# Side-chain replacements in a minibinder against an IrrE N-terminal-like domain

The target was a bacterial IrrE N-terminal-like domain-containing protein.

Target sequence: MPCRTLVLLGGVMFKYIKKCALKTLQSNNISEFPIPIYAIEQIIIDHYFDIVIIPTLRKSCVFDQTLFVANLPDTEFRISLAHELGHILMHDFFIHSSRFEAQANAFAAYFLMPPSMFEGDLKQLNEWDLAEKYGVPVESIIKRAALITELSNKEMRIF

Starting minibinder: MSKSKYLVLRYGNVTIPIPVPPDFDPEADLLYARAAKALLDAYRRENGLPDDERRPFDVSYVEAR

The predicted pose of the binder on its target:
């Protein structure tokens, strides 16, 4: 049973993803939360991607150095942009996989809700207050909180 | 029935309607995105848009009589 291998690989990958997200925040001098949508757009553009808004688009996608997104409410738009930024920074768009989708989701979670702020905030704020502070859907708060539990559990499995 | 179909590119104050074929389906996401990409590429080529003026583009669909 490759349980230990899966836990170790998962832990290493999540630490890499977290490091990438925090480096991106630092490199772009991002200190305002919720992160302004224009700041995320500027990072994408600085990587030579065009952004095209198609109001009726059901699912965002990236091809030919171009990000295609729907015109979503700000909370959904912010998380969608951060997700695609994860792909831009970490993935070869030549290869597509569900694992890359999970990694982009983890990147967006760490980027929009950094550990240094979120873990303390979680002790004092409910999910609705957190969603407002970080400008993301409540579902994203729940998923972000689950990352703490999963990483902590994996680190404690060494027994 | 001869309703004209357009994709409308918006960038800053610029609005450019471009006709599309009668069989264009705005609900076919991938084909829509590819048409929008072609429109953006043509616009940049014709206007010599510099790389540092990359801003989000809106590409919406309209029908007109």
């Amino acid at each position: 049973m490759p349980c230990r291998t899966l836990v170790l690989l998962g832990g290493v990958m999540f630490k890499y993803i977290k490091k990438c997200a925090l480096k991106t925040l630092q490199s772009n001098n991002i200190s305002e939360f919720p992160i302004p949508i224009y700041a995320i757009e500027q990072i994408i553009i600085d990587h030579y991607f065009d952004i095209v808004i198609i109001p009726t688009l059901r699912k965002s996608c990236v091809f030919d150095q171009t990000l295609f997104v729907a015109n979503l409410p700000d909370t959904e738009f912010r998380i969608s942009l951060a997700h695609e930024l994860g792909h831009i920074l970490m993935h070869d768009f030549f290869i597509h996989s569900s694992r890359f989708e999970a990694q982009a989701n983890a990147f967006a979670a760490y980027f929009l809700m950094p550990p240094s702020m979120f873990e303390g905030d979680l002790k004092q704020l409910n999910e609705w207050d957190l969603a407002e502070k970080y400008g993301v859907p409540v579902e994203s708060i729940i998923k972000r909180a689950a990352l703490i539990t999963e990483l902590s559990n994996k680190e404690m499995r060494i027994f | 029935m001869s309703k004209s179909k357009y994709l409308v590119l918006r960038y800053g104050n610029v609005t450019i309607p471009i006709p599309v074929p009668p069989d264009f389906d705005p609900e076919a996401d991938l084909l829509y995105a590819r048409a929008a990409k072609a429109l953006l590429d043509a616009y940049r080529r014709e206007n010599g848009l510099p790389d540092d003026e990359r801003r989000p583009f809106d590409v919406s669909y309209v029908e007109a009589r």

All structures and binding outcomes described here were predicted by computer, and none was measured.

## The face of the helix

The first design changed leucine 30 to glycine in the binder's helix, where the leucine had only grazed the target's Phe63. Predicted binding fell sharply, and the complex could no longer be modelled with confidence. So slight a contact hardly explained the loss; more probably, the flexible glycine destabilised the helix or its packing within the binder.

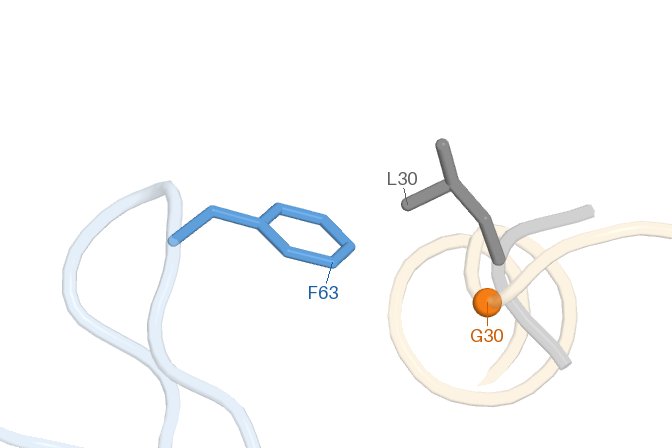
Leucine 30 to glycine near target Phe63, overlaid on the earlier pose, with the old side chain in gray, the new one in orange and target residues in blue. In every panel, a dashed line is a polar contact in that particular model; the text goes by what most predictions agree on, which may be fewer bonds.

Further along the helix, arginine 44 to leucine replaced a residue that formed a salt bridge with the target's Asp50. Following this replacement, the binder was expected to hold the target far less tightly than the starting design. No reliable binding arrangement emerged. Leucine cannot pair with a carboxylate, which suggested that the salt bridge had been an important anchor.

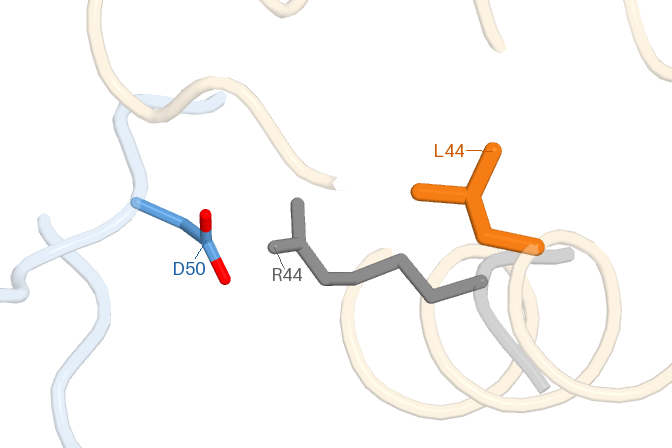
Arginine 44 to leucine, overlaid on the earlier pose beside target Asp50.

The next design changed alanine 33 to glutamine, where the helix rested against the target's Phe63 and Phe68. In the prediction it greatly underperformed the starting sequence, which remained the working design. Its placement on the target was uncertain, plausibly because a long polar side chain could not fit where a methyl group had met the aromatic rings.

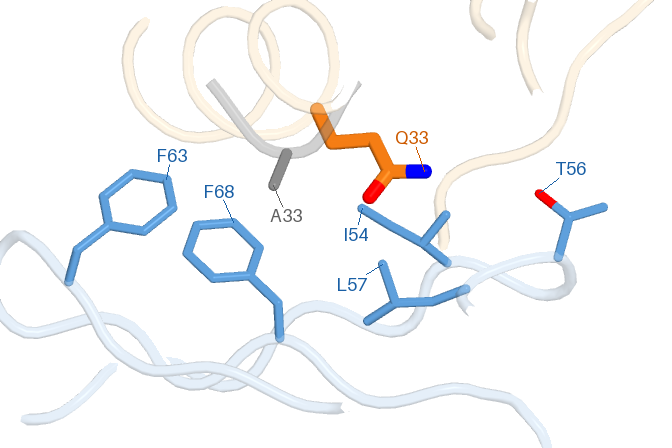
Alanine 33 to glutamine, overlaid on the earlier pose among target Ile54, Leu57, Phe63 and Phe68.

## The pairing strand and the charged contacts of the helix

The binder's third strand paired with a strand of the target. Here, proline 56 to valine altered a residue lying against the target's Ile45 and Ile51. The replacement made the binder a better predicted partner, and this became the working design. Val56 kept the contact with Ile51 and exchanged Ile45 for the target's Glu41 and Ile53. In the adjoining binder loop, Arg55 settled against target Ile45 and Asp50, while Arg54 lost its contacts with those residues and Tyr48. The binder's Glu27 also gained a salt bridge to target Arg58. Valine's branched, hydrophobic side chain probably suited both the strand and the isoleucines facing it.

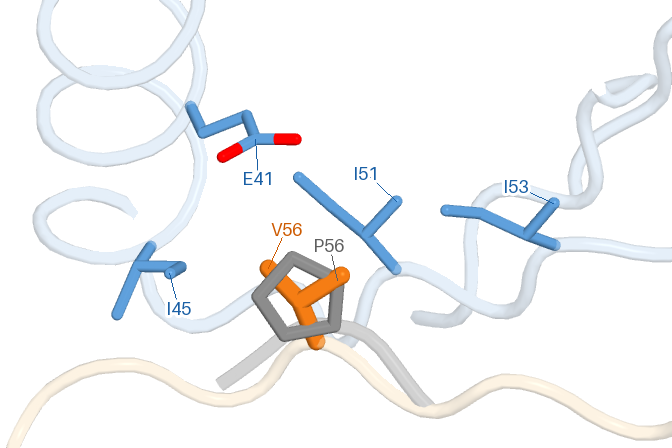
Proline 56 to valine, with target Glu41, Ile45, Ile51 and Ile53.

In the helix, lysine 37 to arginine replaced a side chain that touched the target's Phe63, Asp64 and Phe68 and hydrogen-bonded to Thr66 and the Asp64 backbone. Computed binding went down, so lysine was retained. Arg37 kept most of these contacts and added a salt bridge to target Asp50, but lost the bond to the Asp64 backbone. The exact placement of the charge seemed to matter more than an extra ion pair.

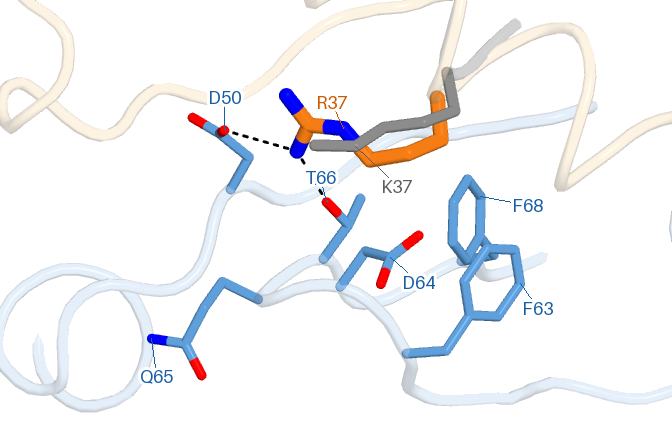
Lysine 37 to arginine, with target Asp50, Phe63, Asp64, Thr66 and Phe68.

Aspartate 29 to serine concerned the start of the helix, where the aspartate met the target's Leu57 and held Arg58 through both a salt bridge and a hydrogen bond to its backbone. After this replacement, the binder was predicted to bind less tightly than the working design. Ser29 scarcely reached either residue, and the binder's Glu27 lost its backbone hydrogen bond to Arg58. Short and uncharged, serine was probably unable to secure this target loop.

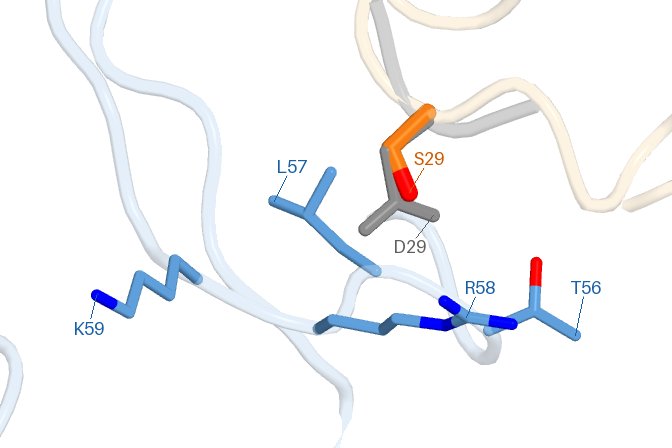
Aspartate 29 to serine, beside target Thr56, Leu57, Arg58 and Lys59.

Back on the strand, phenylalanine 57 to histidine changed a residue that leaned on the target's Asp50 and made backbone hydrogen bonds with Ile51 and Ile53. As modelled, this binder fell far short of the working design, and no dependable pose was found. Histidine can make the same backbone bonds, so its smaller, more polar ring may have failed to provide the packing that held the strand in place.

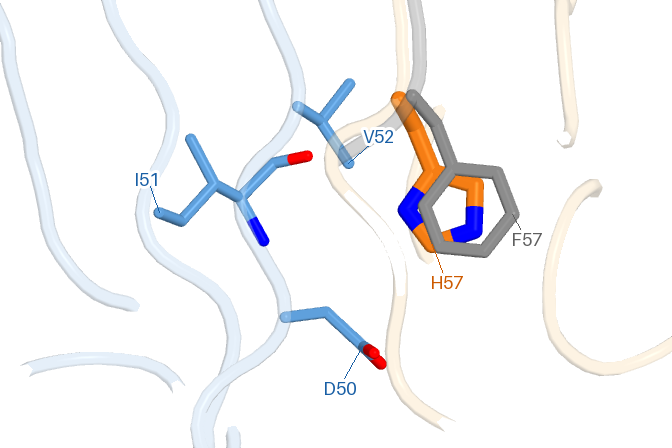
Phenylalanine 57 to histidine, with target Asp50, Ile51 and Val52.

At the neighbouring position, aspartate 58 to threonine replaced a residue in only marginal contact with the target's Ile53. This improved predicted binding and was carried forward with Val56. Thr58 lay against target Ile53 and Pro55. The binder's loop also shifted: Asp52 met target Tyr48, and Arg54 touched target Ile45 and bonded to the Tyr48 backbone, while Arg55 gave up its packing on Ile45 and Asp50 and its salt bridge to the latter. Threonine favors strands and carries a methyl group, so it likely suited this nonpolar patch better than a carboxylate.

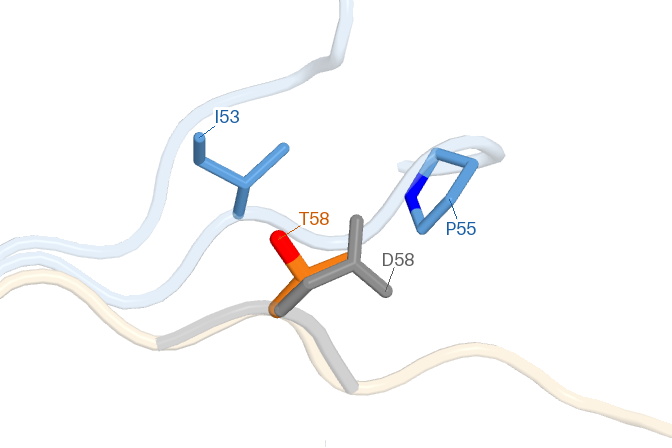
Aspartate 58 to threonine, with target Ile53 and Pro55.

## The flank of the helix and the loop before the strand

Tyrosine 32 to phenylalanine removed the hydroxyl from a helix residue that rested on the target's Ile54. Predicted binding stayed about level, and the working design kept its tyrosine. Phe32 made the same contact, suggesting that the ring was the part that mattered.

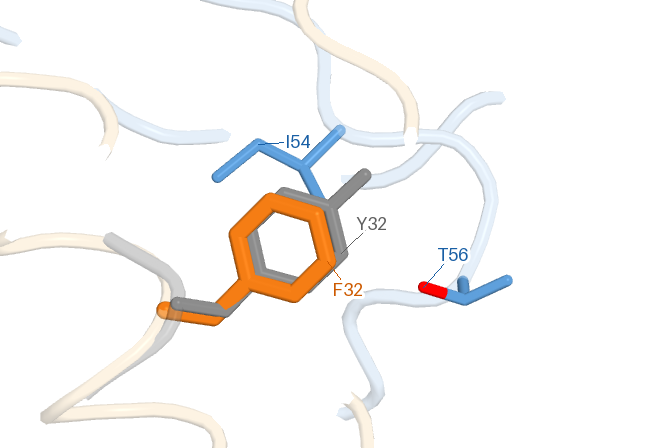
Tyrosine 32 to phenylalanine, with target Ile54 and Thr56.

In the loop, arginine 55 to lysine changed a residue whose backbone hydrogen-bonded to the target's Asp50 and Ile51. With lysine, the binder was expected to bind about as tightly as the working design. Both bonds persisted, as was reasonable for contacts made by the main chain.

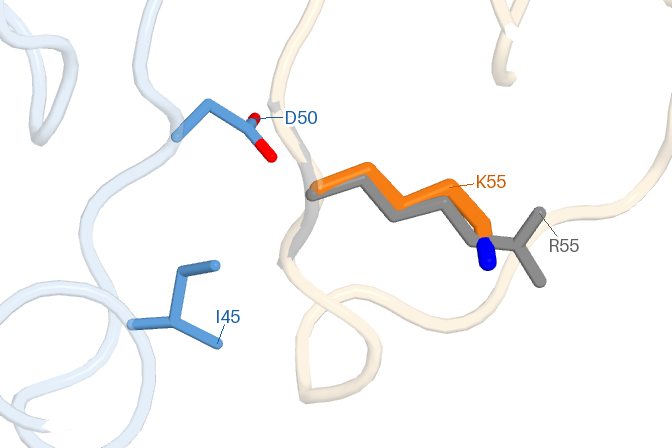
Arginine 55 to lysine, near target Ile45 and Asp50.

Arginine 55 to asparagine then removed the charge from the same backbone-bonded position. This binder performed much like the working design in the prediction, and arginine stayed. The backbone bonds survived and the binder's Phe57 gained contact with target Asp50. A positive charge at position 55 appeared dispensable.

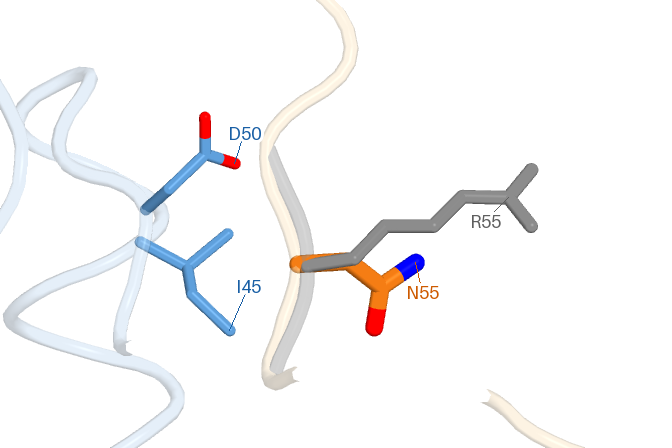
Arginine 55 to asparagine, near target Ile45 and Asp50.

Glutamate 53 to lysine reversed the charge of a loop residue at the fringe of the target's Asp50. It made no appreciable difference to computed binding and was not adopted. Lys53 remained peripheral, probably too distant to benefit from the opposite charge. Contacts of binder Arg34 with target Phe63, and of binder Asp52 with target Tyr48, disappeared without evident cost.

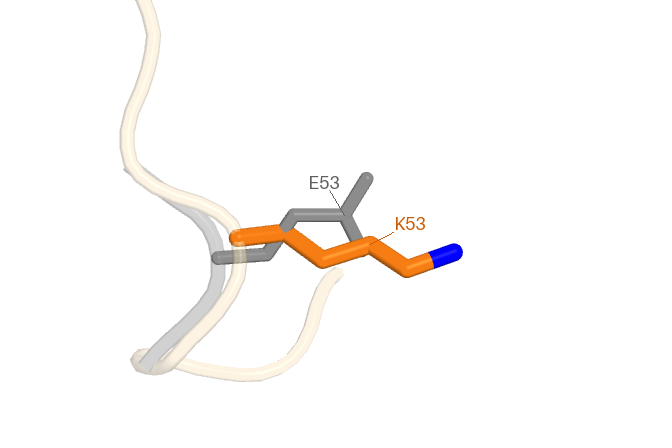
Glutamate 53 to lysine, with no target residue close enough to be drawn.

## Around the target's Asp50

Phenylalanine 57 to tyrosine added a hydroxyl to the strand residue whose backbone paired with the target's Ile51 and Ile53. Predicted binding rose, and Tyr57 joined Val56 and Thr58 in the working design. The tyrosine preserved the pairing and lay against target Asp50, while binder Arg34 lost contact with target Phe63. Read alongside the histidine result, this suggested that the site needed a six-membered aromatic ring and welcomed a polar tip. The Asp50 contact alone was an incomplete explanation, since phenylalanine had sometimes made it too.

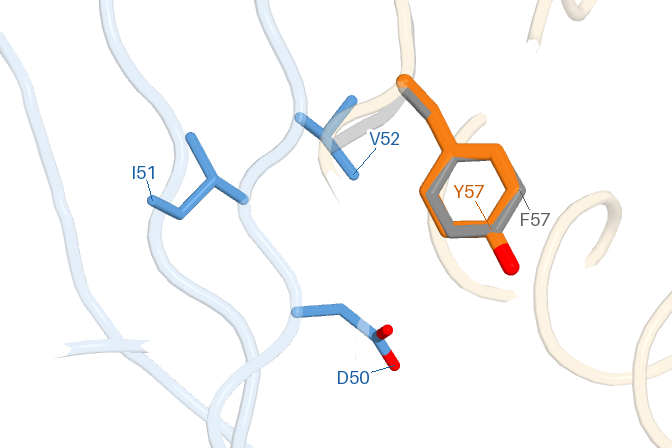
Phenylalanine 57 to tyrosine, with target Asp50, Ile51 and Val52.

Lysine 37 to arginine recurred in this new background, where the lysine had its earlier contacts with the target's Phe63, Asp64, Thr66 and Phe68 as well as a salt bridge to Asp64. Following the replacement, the binder was predicted to bind less tightly, and lysine was kept. Arg37 again paired with target Asp50, giving up Phe63 and both polar links to Asp64. Binder Arg34 regained Phe63, but the binder's loop lost its hold on target Tyr48, and its Arg54 no longer rested on Asp50. In both backgrounds, arginine apparently drew the charge away from a site better fitted to lysine.

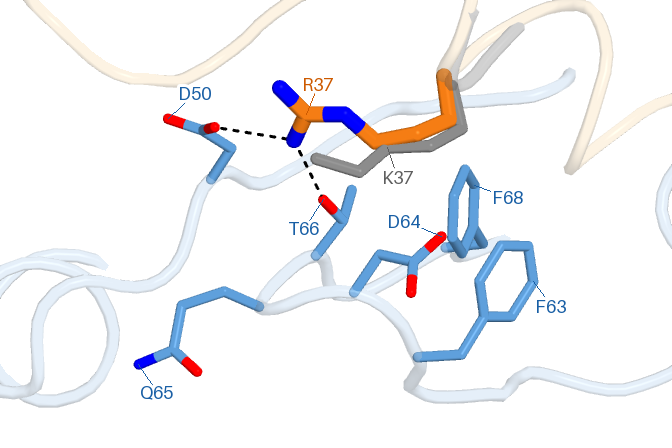
Lysine 37 to arginine, among target Asp50, Phe63, Asp64, Thr66 and Phe68.

Arginine 55 to serine placed a small residue where the binder's main chain bonded to target Asp50 and Ile51. The modelled binder roughly matched the working design, which was left unchanged. Both bonds remained, and binder Arg34 touched target Phe63 again. As with lysine and asparagine, the position seemed to contribute chiefly through its backbone.

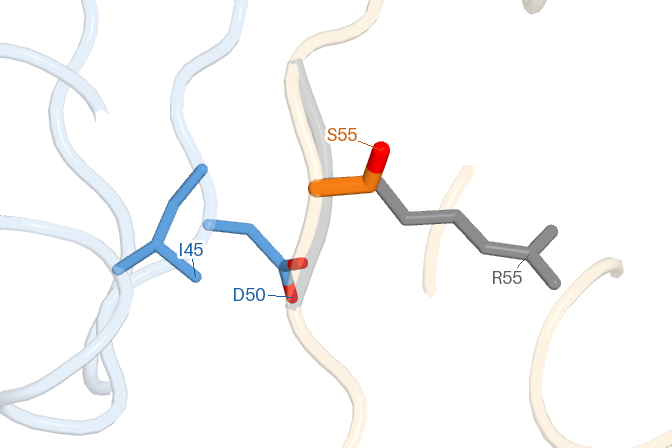
Arginine 55 to serine, near target Ile45 and Asp50.

## The loop before the helix

Proline 21 to alanine altered a loop residue with no lasting contact with the target. The replacement left predicted binding essentially unchanged and was not kept. Ala21 likewise formed no stable contact, which probably explained the indifference.

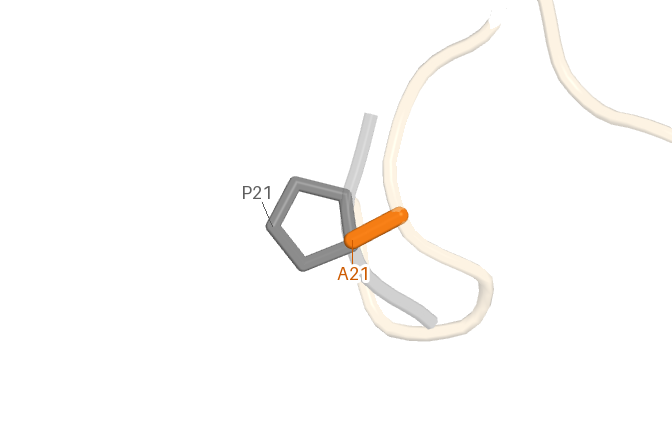
Proline 21 to alanine, with no target residue near enough to be shown.

Glutamate 27 to tyrosine replaced a residue that engaged the target's Arg58 through a salt bridge and a backbone hydrogen bond. Computed binding held about steady, so glutamate remained. Tyr27 kept the backbone bond and traded the salt bridge for contact with target Thr56, to which the backbone of binder Pro26 also bonded. Binder Thr58 lost touch with target Pro55, and these gains and losses may have cancelled.

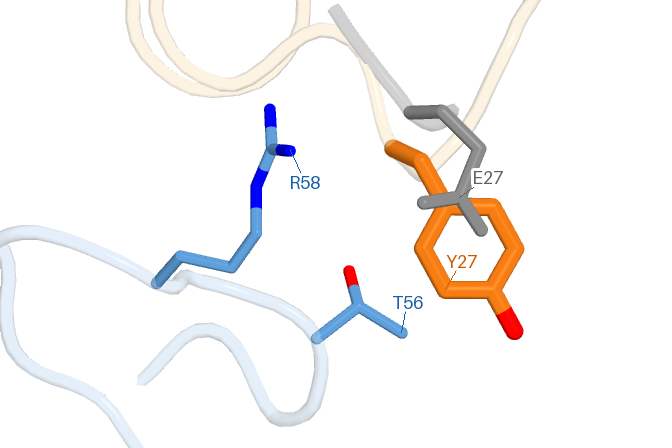
Glutamate 27 to tyrosine, with target Thr56 and Arg58.

## The interface as a whole

The best design combined proline 56 to valine, aspartate 58 to threonine and phenylalanine 57 to tyrosine. It was predicted to bind far better than the starting design, and its interface was modelled with confidence.

Final minibinder: MSKSKYLVLRYGNVTIPIPVPPDFDPEADLLYARAAKALLDAYRRENGLPDDERRVYTVSYVEAR

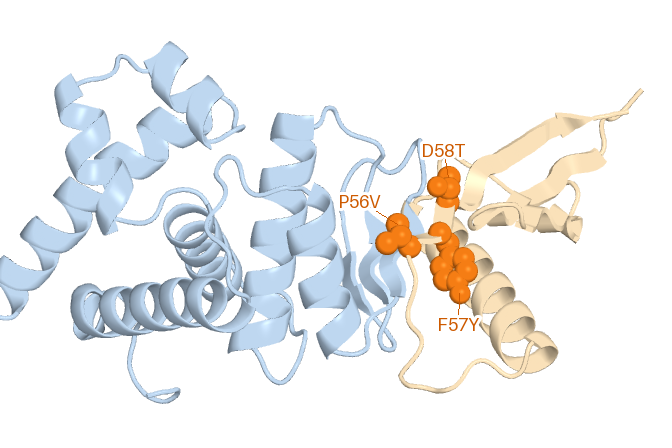
The final complex, with the target in pale blue, the binder in pale orange and the side chains that differ from the start as orange spheres.

The predictions favored a binder that paired its backbone with the target's Ile51 and Ile53, and every gain came from a replacement in that binder strand. The preferred side chains were the branched, strand-forming valine at 56 and threonine at 58, with a large aromatic ring between them. At 57, tyrosine surpassed phenylalanine, and histidine was best avoided.

Along the binder's helix, the predictions favored Asp29 against target Arg58, a small Ala33 against target Phe63 and Phe68, Lys37 at target Asp64 and Thr66, and Arg44 opposite target Asp50. They disfavored losing the charge at 29 or 44, glycine at 30, a bulky polar residue at 33, and even the conservative arginine at 37. Binder positions 21, 27, 32, 53 and 55 tolerated the replacements tried, although the ring at 32 and the backbone bonds at 27 and 55 were preserved in each case.